Interviewer: The target is thymidylate kinase from Ehrlichia chaffeensis, with this sequence: MFITFEGIDGSGKTTQSHLLAEYLSEIYGVNNVVLTREPGGTLLNESVRNLLFKAQGLDSLSELLFFIAMRREHFVKIIKPSLMQKKIVICDRFIDSTIAYQGYGQGIDCSLIDQLNDLVIDVYPDITFIIDVDINESLSRSCKNGYEFADMEFYYRVRDGFYDIAKKNPHRCHVITDKSETYDIDDINFVHLEVIKVLQMV

The starting design is an 88-residue minibinder: SKDKEDEDESIKAAKKLYHLIKKYGAADKLTEKQYKKLKKLKKKMEGRYASAIKKGDKKKTAFVKLILRNADRLLEKFEKKKKEEENN

Predicted starting complex, target first:
């Protein structure tokens, strides 16, 4: 089973991916659950990720092509072998992040992104959880000093991208909305329960 | 079998407790009635959790355990707020 977590920076998707990996490891055994992330997931890709996050003025198409190349390496070295061994793979960000950020956010043609994804992977996620939270709350939780680097309109376009992806892929994508008005970050447990409900673990 | 029927009742109780946690979890306060309802249902599930462990059903054990932890957290929030109100 191939599961992905998607959402805006600071949405809690990373926390949710770790909670699900812990939960499923208790059921199926730790050696049968793979928790990974994009960009990254291999030693090489983690180094490239660090370089790209430090880069300034990187061309949008150049950035896209780096992410696609990293996706190929991650897929052939980690994701596909793990799935062929009948392990559960949980990936924090995957193809939908590229469509949302590079497509809807930066304005790169989404059909081009789809073609590039089709070139580099041949197994798609079975289930994608889109963690939907208030954008101001999400950015506050990211611990990035990037609010001045982030155009709020950019993040609204990215969120709209995730909604459109979910609308186009209703059998794969599940939007989980945290409606809490920020009283308690412990709503993490509520989102986790909704994830478990979707997986029909009961 | 009796064991299968008890197991089905455990899942039914767990789904009910999950619903109540979802409904009450965003509330600033629980009413005394809501607190008592959660506490009673949690106690029922604790008895059935012991049965699930004995049978080795890892899926049901993990789910019931997760629900019990969330019920405890919600009950503790009520009890903490009640103590604060009594001290004020």
């Amino acid at each position: 089973m191939f599961i992905t977590f998607e959402g805006i920076d600071g949405s809690g998707k990373t926390t949710q991916s770790h909670l699900l990996a812990e939960y499923l490891s208790e059921i199926y055994g730790v050696n049968n659950v793979v928790l990974t992330r994009e960009p990254g997931g291999t030693l090489l890709n983690e180094s490239v990720r660090n370089l790209l996050f430090k880069a300034q003025g990187l061309d949008s198409l150049s950035e896209l092509l780096f992410f696609i190349a990293m996706r190929r390496e991650h897929f052939v070295k980690i994701i596909k072998p793990s799935l062929m061994q009948k392990k559960i793979v949980i990936c924090d960000r995957f193809i939908d992040s590229t469509i949302a950020y590079q497509g809807y956010g930066q304005g790169i043609d989404c059909s081009l992104i789809d073609q590039l994804n089709d070139l580099v992977i041949d197994v798609y996620p079975d289930i994608t959880f889109i963690i939907d939270v208030d954008i101001n709350e999400s950015l506050s939780r990211s611990c990035k000093n990037g609010y001045e680097f982030a155009d709020m309109e950019f993040y609204y376009r990215v969120r709209d991208g995730f909604y459109d992806i979910a609308k186009k892929n209703p059998h794969r994508c599940h939007v989980i909305t945290d409606k809490s008005e920020t009283y308690d970050i412990d709503d993490i447990n509520f989102v986790h329960l909704e994830v478990i409900k979707v997986l029909q673990m009961v | 079998s009796k064991d299968k029927e008890d197991e089905d009742e455990s899942i039914k109780a767990a789904k009910k407790l999950y619903h109540l946690i979802k409904k009450y979890g965003a509330a600033d306060k629980l009413t005394e009635k809501q607190y008592k309802k959660l506490k009673k249902l949690k106690k029922k599930m604790e008895g059935r959790y012991a049965s699930a462990i004995k049978k080795g059903d890892k899926k049901k054990t993990a789910f019931v355990k997760l629900i019990l932890r969330n019920a405890d957290r919600l009950l503790e929030k009520f009890e903490k707020k009640k103590k604060e109100e009594e001290n004020n």

Which site are we discussing?

Designer: A mostly helical surface that includes target Tyr23, Glu26 and Ile27, plus the C-terminal stretch from Asp186 to Val202. All structures and outcomes here are computed predictions, plausible but unmeasured.

Interviewer: The binder first changes histidine 19 to aspartate, alanine 62 to valine and leucine 74 to valine, with no reliable starting placement to show old contacts. Does this variant hold on more tightly?

Designer: Seemingly yes, by prediction, and it becomes the working design. Binder Val62, on helix 3, rests against target Tyr23, Glu26 and Ile27. The others make no lasting contact, so added nonpolar bulk at 62 is a plausible, though unisolated, cause.

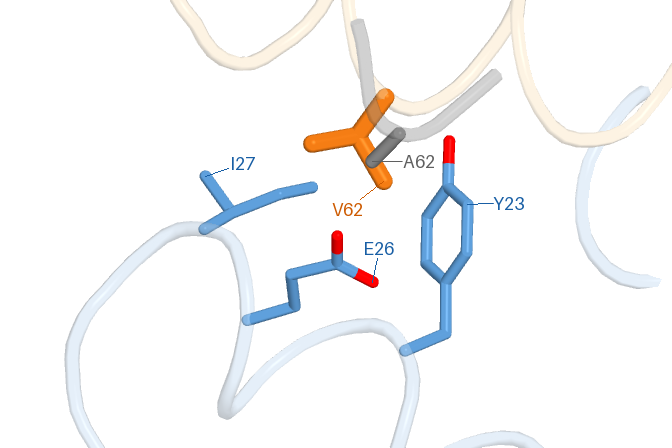
Alanine 62 to valine beside target Tyr23, Glu26 and Ile27, with the old side chain gray, the new orange and the target blue. Each close-up shows one of several predicted models, with close polar atoms joined by dashes; the discussion ignores those that don't recur across predictions.

Interviewer: Next come leucine 66 to valine and asparagine 70 to tyrosine. Both originals touch target Leu193, and the leucine also meets Tyr23, His192 and Ile196. Is this predicted to be the better binder?

Designer: No, predicted comparable, so neither is kept. Binder Tyr70 reaches more surface and hydrogen-bonds to target Tyr183, but polar links to target Asn189 and Asp186 disappear. Gains and losses may cancel.

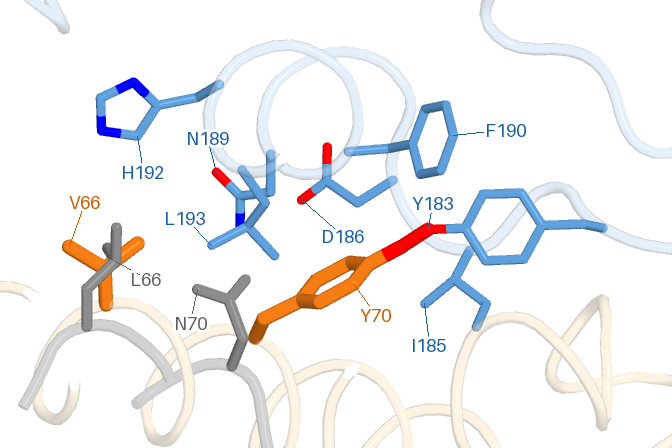
Asparagine 70 to tyrosine and leucine 66 to valine, with target Tyr183, Phe190 and Leu193.

Interviewer: Do glycine 25 to glutamate, alanine 26 to tryptophan and asparagine 70 to valine weaken binding? The first two originals graze target Phe190, and the third meets Leu193.

Designer: Yes, in the model they do, leaving no dependable placement. Binder Gly25 also lies by target Asp186, so glutamate might be repelled, though any of the mutations could be responsible.

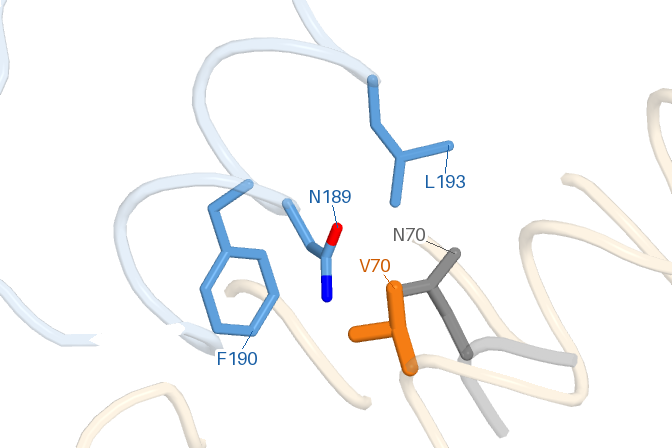
Asparagine 70 to valine, with target Asn189, Phe190 and Leu193.

Interviewer: Would isoleucine 21 to valine, lysine 58 to methionine and valine 62 to leucine hurt how it sticks? The originals touch target Phe190, Ile27 and the Tyr23 patch, respectively.

Designer: Yes, they're predicted to hurt badly, and the binder's position becomes uncertain. Leucine may fit the patch less neatly than compact valine.

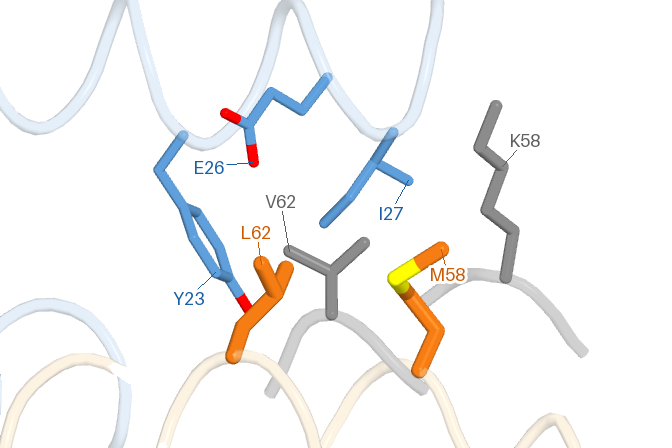
Valine 62 to leucine and lysine 58 to methionine, with target Tyr23, Glu26 and Ile27.

Interviewer: Binder Lys59 touches target Ile27, and binder Lys65 pairs with target Glu26. With lysine 59 to tryptophan and lysine 65 to asparagine, does it hold tighter?

Designer: Seemingly not; its predicted grip stays similar, and both lysines stay. The binder sits differently, its tryptophan against target Thr15 and His18, perhaps offsetting the lost salt bridge.

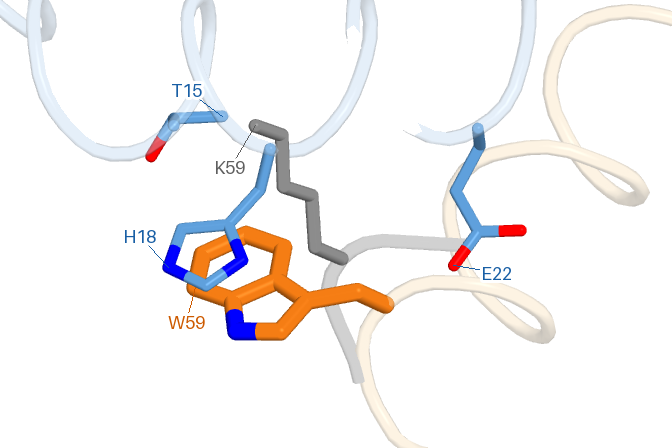
Lysine 59 to tryptophan, overlaid in the new pose, with target Thr15, His18 and Glu22.

Interviewer: Leucine 30 to valine, in a loop, and lysine 80 to arginine, on helix 3, replace residues without stable target contacts. Is this predicted to bind better?

Designer: Yes, predicted better, and both join the working design. Neither engages the target. Binder Tyr18 gains packing against target Glu194, but the contacts don't really explain the improvement.

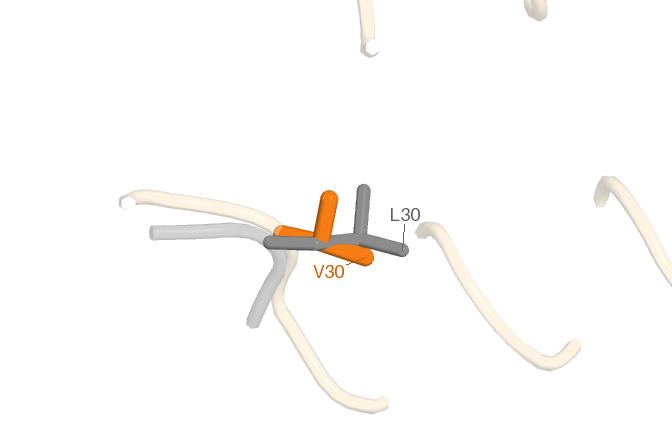
Leucine 30 to valine, with no target residue close enough to draw.

Interviewer: Do tyrosine 18 to glutamate, isoleucine 21 to valine and valine 62 to tryptophan weaken binding? The tyrosine meets target Leu193, Glu194 and Lys197, the isoleucine Phe190, and the valine the Tyr23 patch.

Designer: Yes, predicted binding falls sharply, with no convincing arrangement. Glutamate may repel target Glu194, and tryptophan may crowd the patch.

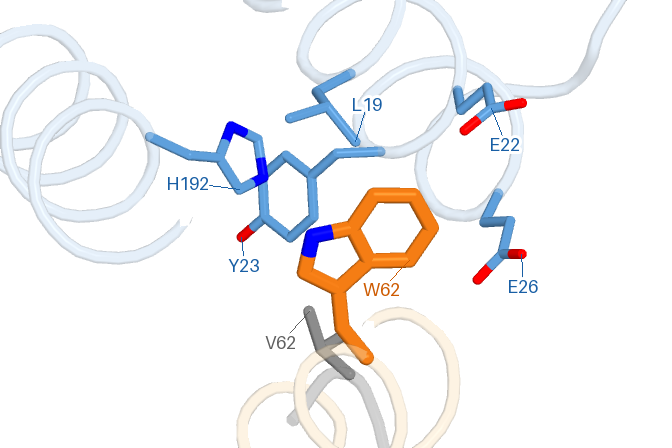
Valine 62 to tryptophan, overlaid in the new pose, with target Tyr23, Glu26 and His192.

Interviewer: Would lysine 37 to glutamate, alanine 50 to lysine and valine 62 to alanine hurt? Only the valine has steady contacts, on that same patch.

Designer: Yes, they're predicted to hurt, and the placement becomes unreliable. Alanine probably underfills the patch, although the other two mutations, on helix 2, could contribute.

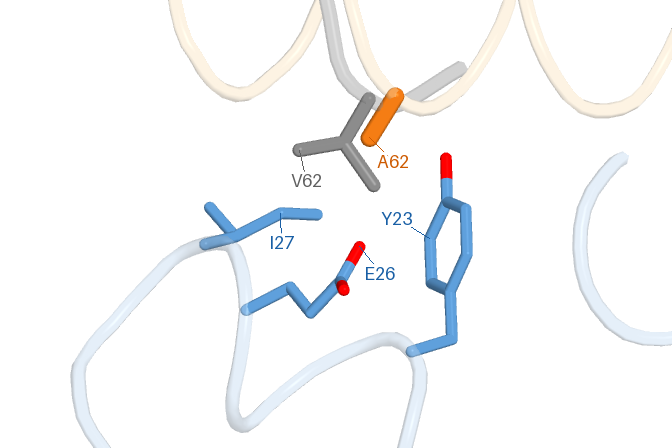
Valine 62 to alanine, with target Tyr23, Glu26 and Ile27.

Interviewer: Take isoleucine 21 to tryptophan, phenylalanine 63 to serine and isoleucine 67 to methionine. The first original touches target Phe190, the second Ile196 and Gln200, and the third brushes Leu193. Is the hold tighter?

Designer: Seemingly not; the modelled grip loosens greatly, and no clear docking emerges. Adding bulk at 21 while removing a ring at 63 might disrupt the interface or the binder's own packing.

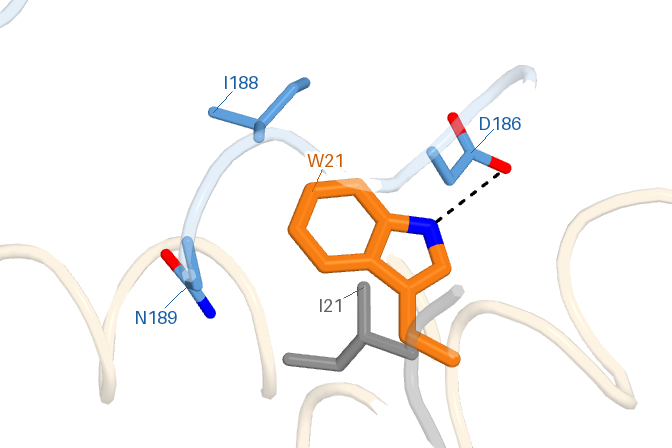
Isoleucine 21 to tryptophan, overlaid in the new pose, with target Asp186, Ile188 and Asn189.

Interviewer: Consider alanine 14 to glycine, tyrosine 18 to isoleucine and lysine 36 to glutamate. Only the tyrosine engages the target, including a hydrogen bond to Glu194. Is this predicted to be the better binder?

Designer: Yes, predicted far better, and it becomes the working design. Binder Ile18 lies against target Leu193 and Lys197. Along helix 1, binder Ile11 gains target Gln200 and Val202, and binder Lys15 gains target Lys197, while binder Ile21 and Phe63 lose contacts. Smaller residues at 14 and 18 may let that helix settle against the target's tail.

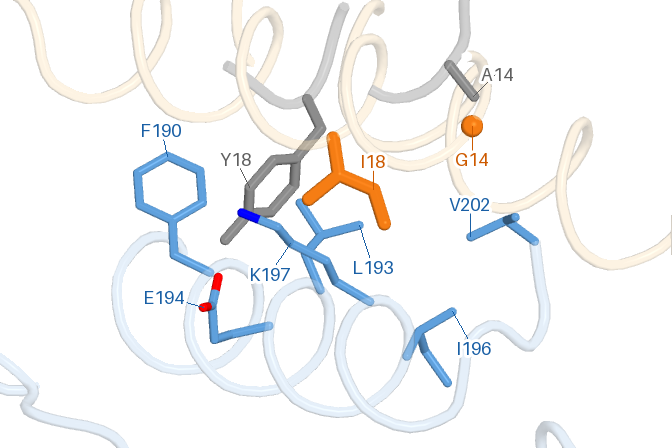
Tyrosine 18 to isoleucine and alanine 14 to glycine, with target Leu193, Lys197 and Val202.

Interviewer: Do lysine 22 to tyrosine, valine 62 to methionine and phenylalanine 63 to leucine weaken binding? The lysine lies across target Phe190 and Leu193 and pairs with Glu194. The valine covers its patch, and the phenylalanine now meets target Val202.

Designer: Yes, severely, the model suggests. The binder relocates, its Tyr22 hydrogen-bonding to target His18 and Asp92. Altering contacts on both helices probably undermines the previous fit.

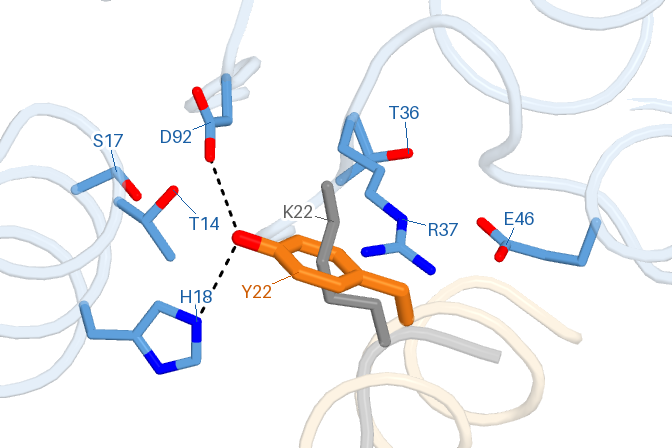
Lysine 22 to tyrosine, overlaid in the new pose, with target His18, Arg37 and Asp92.

Interviewer: Would aspartate 6 to isoleucine and lysine 22 to leucine hurt? The aspartate has no regular partner, while the lysine has that salt bridge.

Designer: No, likely no real effect on predicted binding, and neither is kept. Binder Leu22 still covers target Phe190, Leu193 and Glu194, so nonpolar packing may compensate for the missing charge.

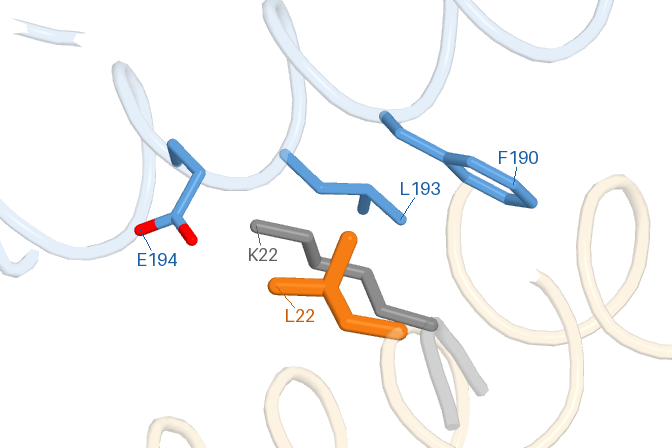
Lysine 22 to leucine, with target Phe190, Leu193 and Glu194.

Interviewer: Pair lysine 22 to leucine with lysine 60 to alanine, another position lacking steady contact. Does that hold tighter?

Designer: Seemingly not; its computed grip loosens. Binder Ile11 leaves the target's tail, and binder Lys15 loses target Lys197. Since Leu22 is tolerated in the previous design, the mutation at 60 may act indirectly, but the contacts don't show how.

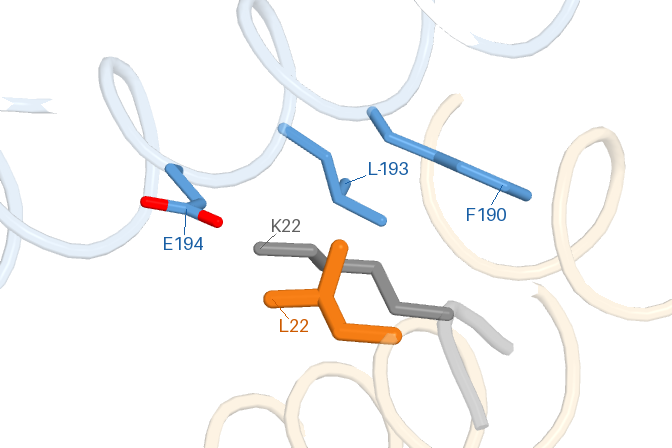
Lysine 22 to leucine in this design, beside target Phe190, Leu193 and Glu194.

Interviewer: What about isoleucine 11 to methionine, glycine 14 to leucine and glycine 25 to arginine? The isoleucine rests on the target's tail, and the glycines skim target Val202 and Phe190, respectively. Is this predicted to bind better?

Designer: No, predicted comparable, so the working design stands. The binder shifts, and its Arg25 forms salt bridges with target Asp178 and Asp187. Binder Lys15 loses its packing, possibly cancelling the gain.

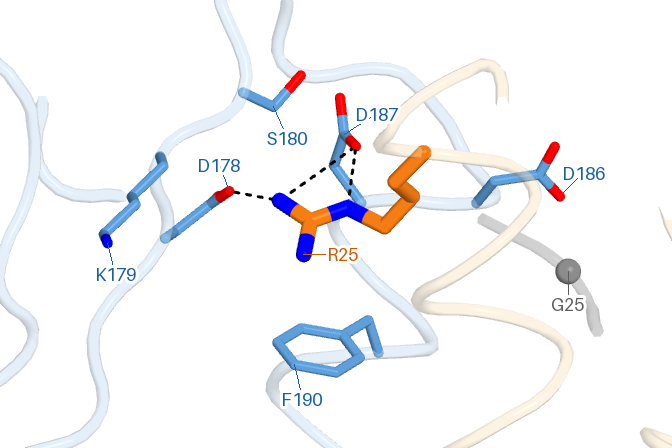
Glycine 25 to arginine, overlaid in the new pose, with target Asp178, Asp187 and Phe190.

Interviewer: Do glycine 14 to leucine, aspartate 19 to lysine and arginine 80 to lysine weaken binding? The glycine grazes target Val202, the aspartate now pairs with target Lys197 near Glu194, and the arginine has no steady partner.

Designer: Yes, predicted binding drops steeply, with no trustworthy placement. Binder Leu14 is tolerated in the previous design, so repulsion between binder Lys19 and target Lys197 is a reasonable suspect.

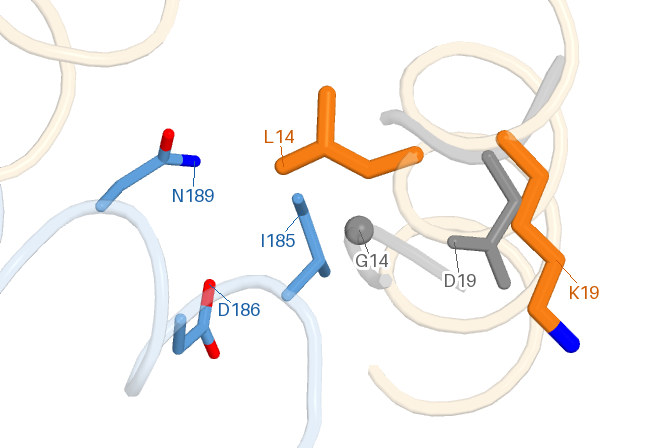
Glycine 14 to leucine and aspartate 19 to lysine, overlaid in the new pose, with target Ile185, Asp186 and Asn189.

Interviewer: Would glycine 14 to alanine and lysine 58 to valine hurt? The glycine skims target Val202, and the lysine just reaches target Glu26 and Ile27.

Designer: Yes, they're predicted to hurt greatly, leaving the docking unresolved. Such light contacts don't explain it. Position 14 can accommodate leucine, so simple crowding seems doubtful; valine's poorer helix propensity might matter.

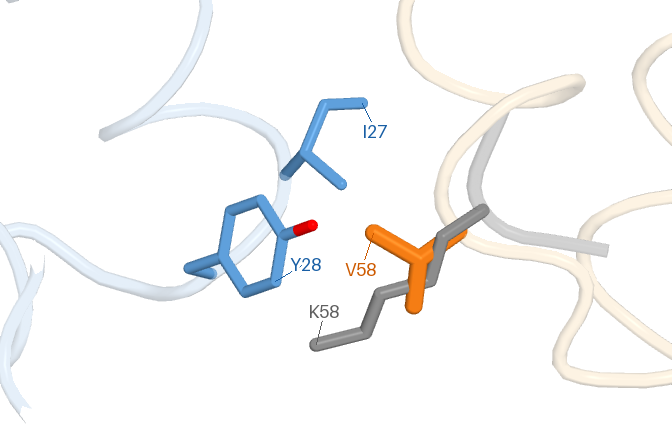
Lysine 58 to valine, overlaid in the new pose, with target Ile27 and Tyr28.

Interviewer: Which design comes out best overall?

Designer: The one carrying Gly14, Ile18, Asp19, Val30, Glu36, Val62, Val74 and Arg80. It has a confidently modelled interface and is predicted to bind far better than the start: SKDKEDEDESIKAGKKLIDLIKKYGAADKVTEKQYEKLKKLKKKMEGRYASAIKKGDKKKTVFVKLILRNADRVLEKFERKKKEEENN

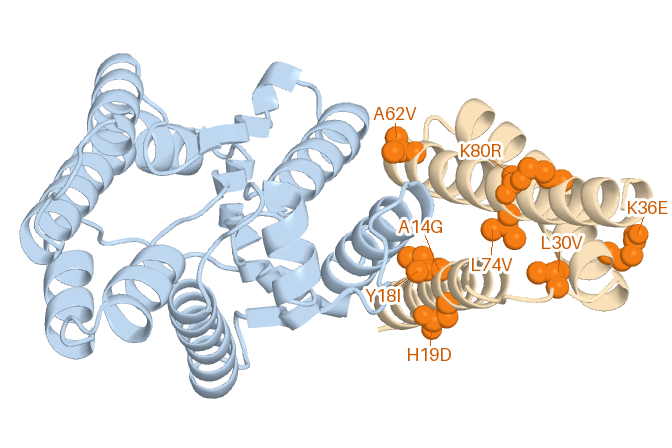
The final complex, with the target pale blue, the binder pale orange and side chains that differ from the start as orange spheres.

Interviewer: What does this target want from a binder?

Designer: The predictions favor nonpolar packing from two helices, bordered by complementary charges. On helix 3, compact Val62 covers target Tyr23 and Ile27, while binder Leu66 spans target Tyr23 and Leu193. On helix 1, aliphatic Ile18 meets target Leu193 and Lys197, binder Ile11 meets the tail, and position 22 suits lysine or leucine over target Phe190.

Around these, binder Asp19, Lys22, Lys65 and Lys77 pair with target Lys197, Glu194, Glu26 and Asp186, respectively, and binder Arg73 hydrogen-bonds to target Asn189. Several of those links can be traded without predicted loss, and new contacts alone don't guarantee a gain.

The predictions argue against shrinking or enlarging binder Val62, replacing its neighbor Phe63 or Lys58, putting an acid at 18, or reversing the charge at 19. Each of those mutations comes with others, so the individual lessons remain inferences.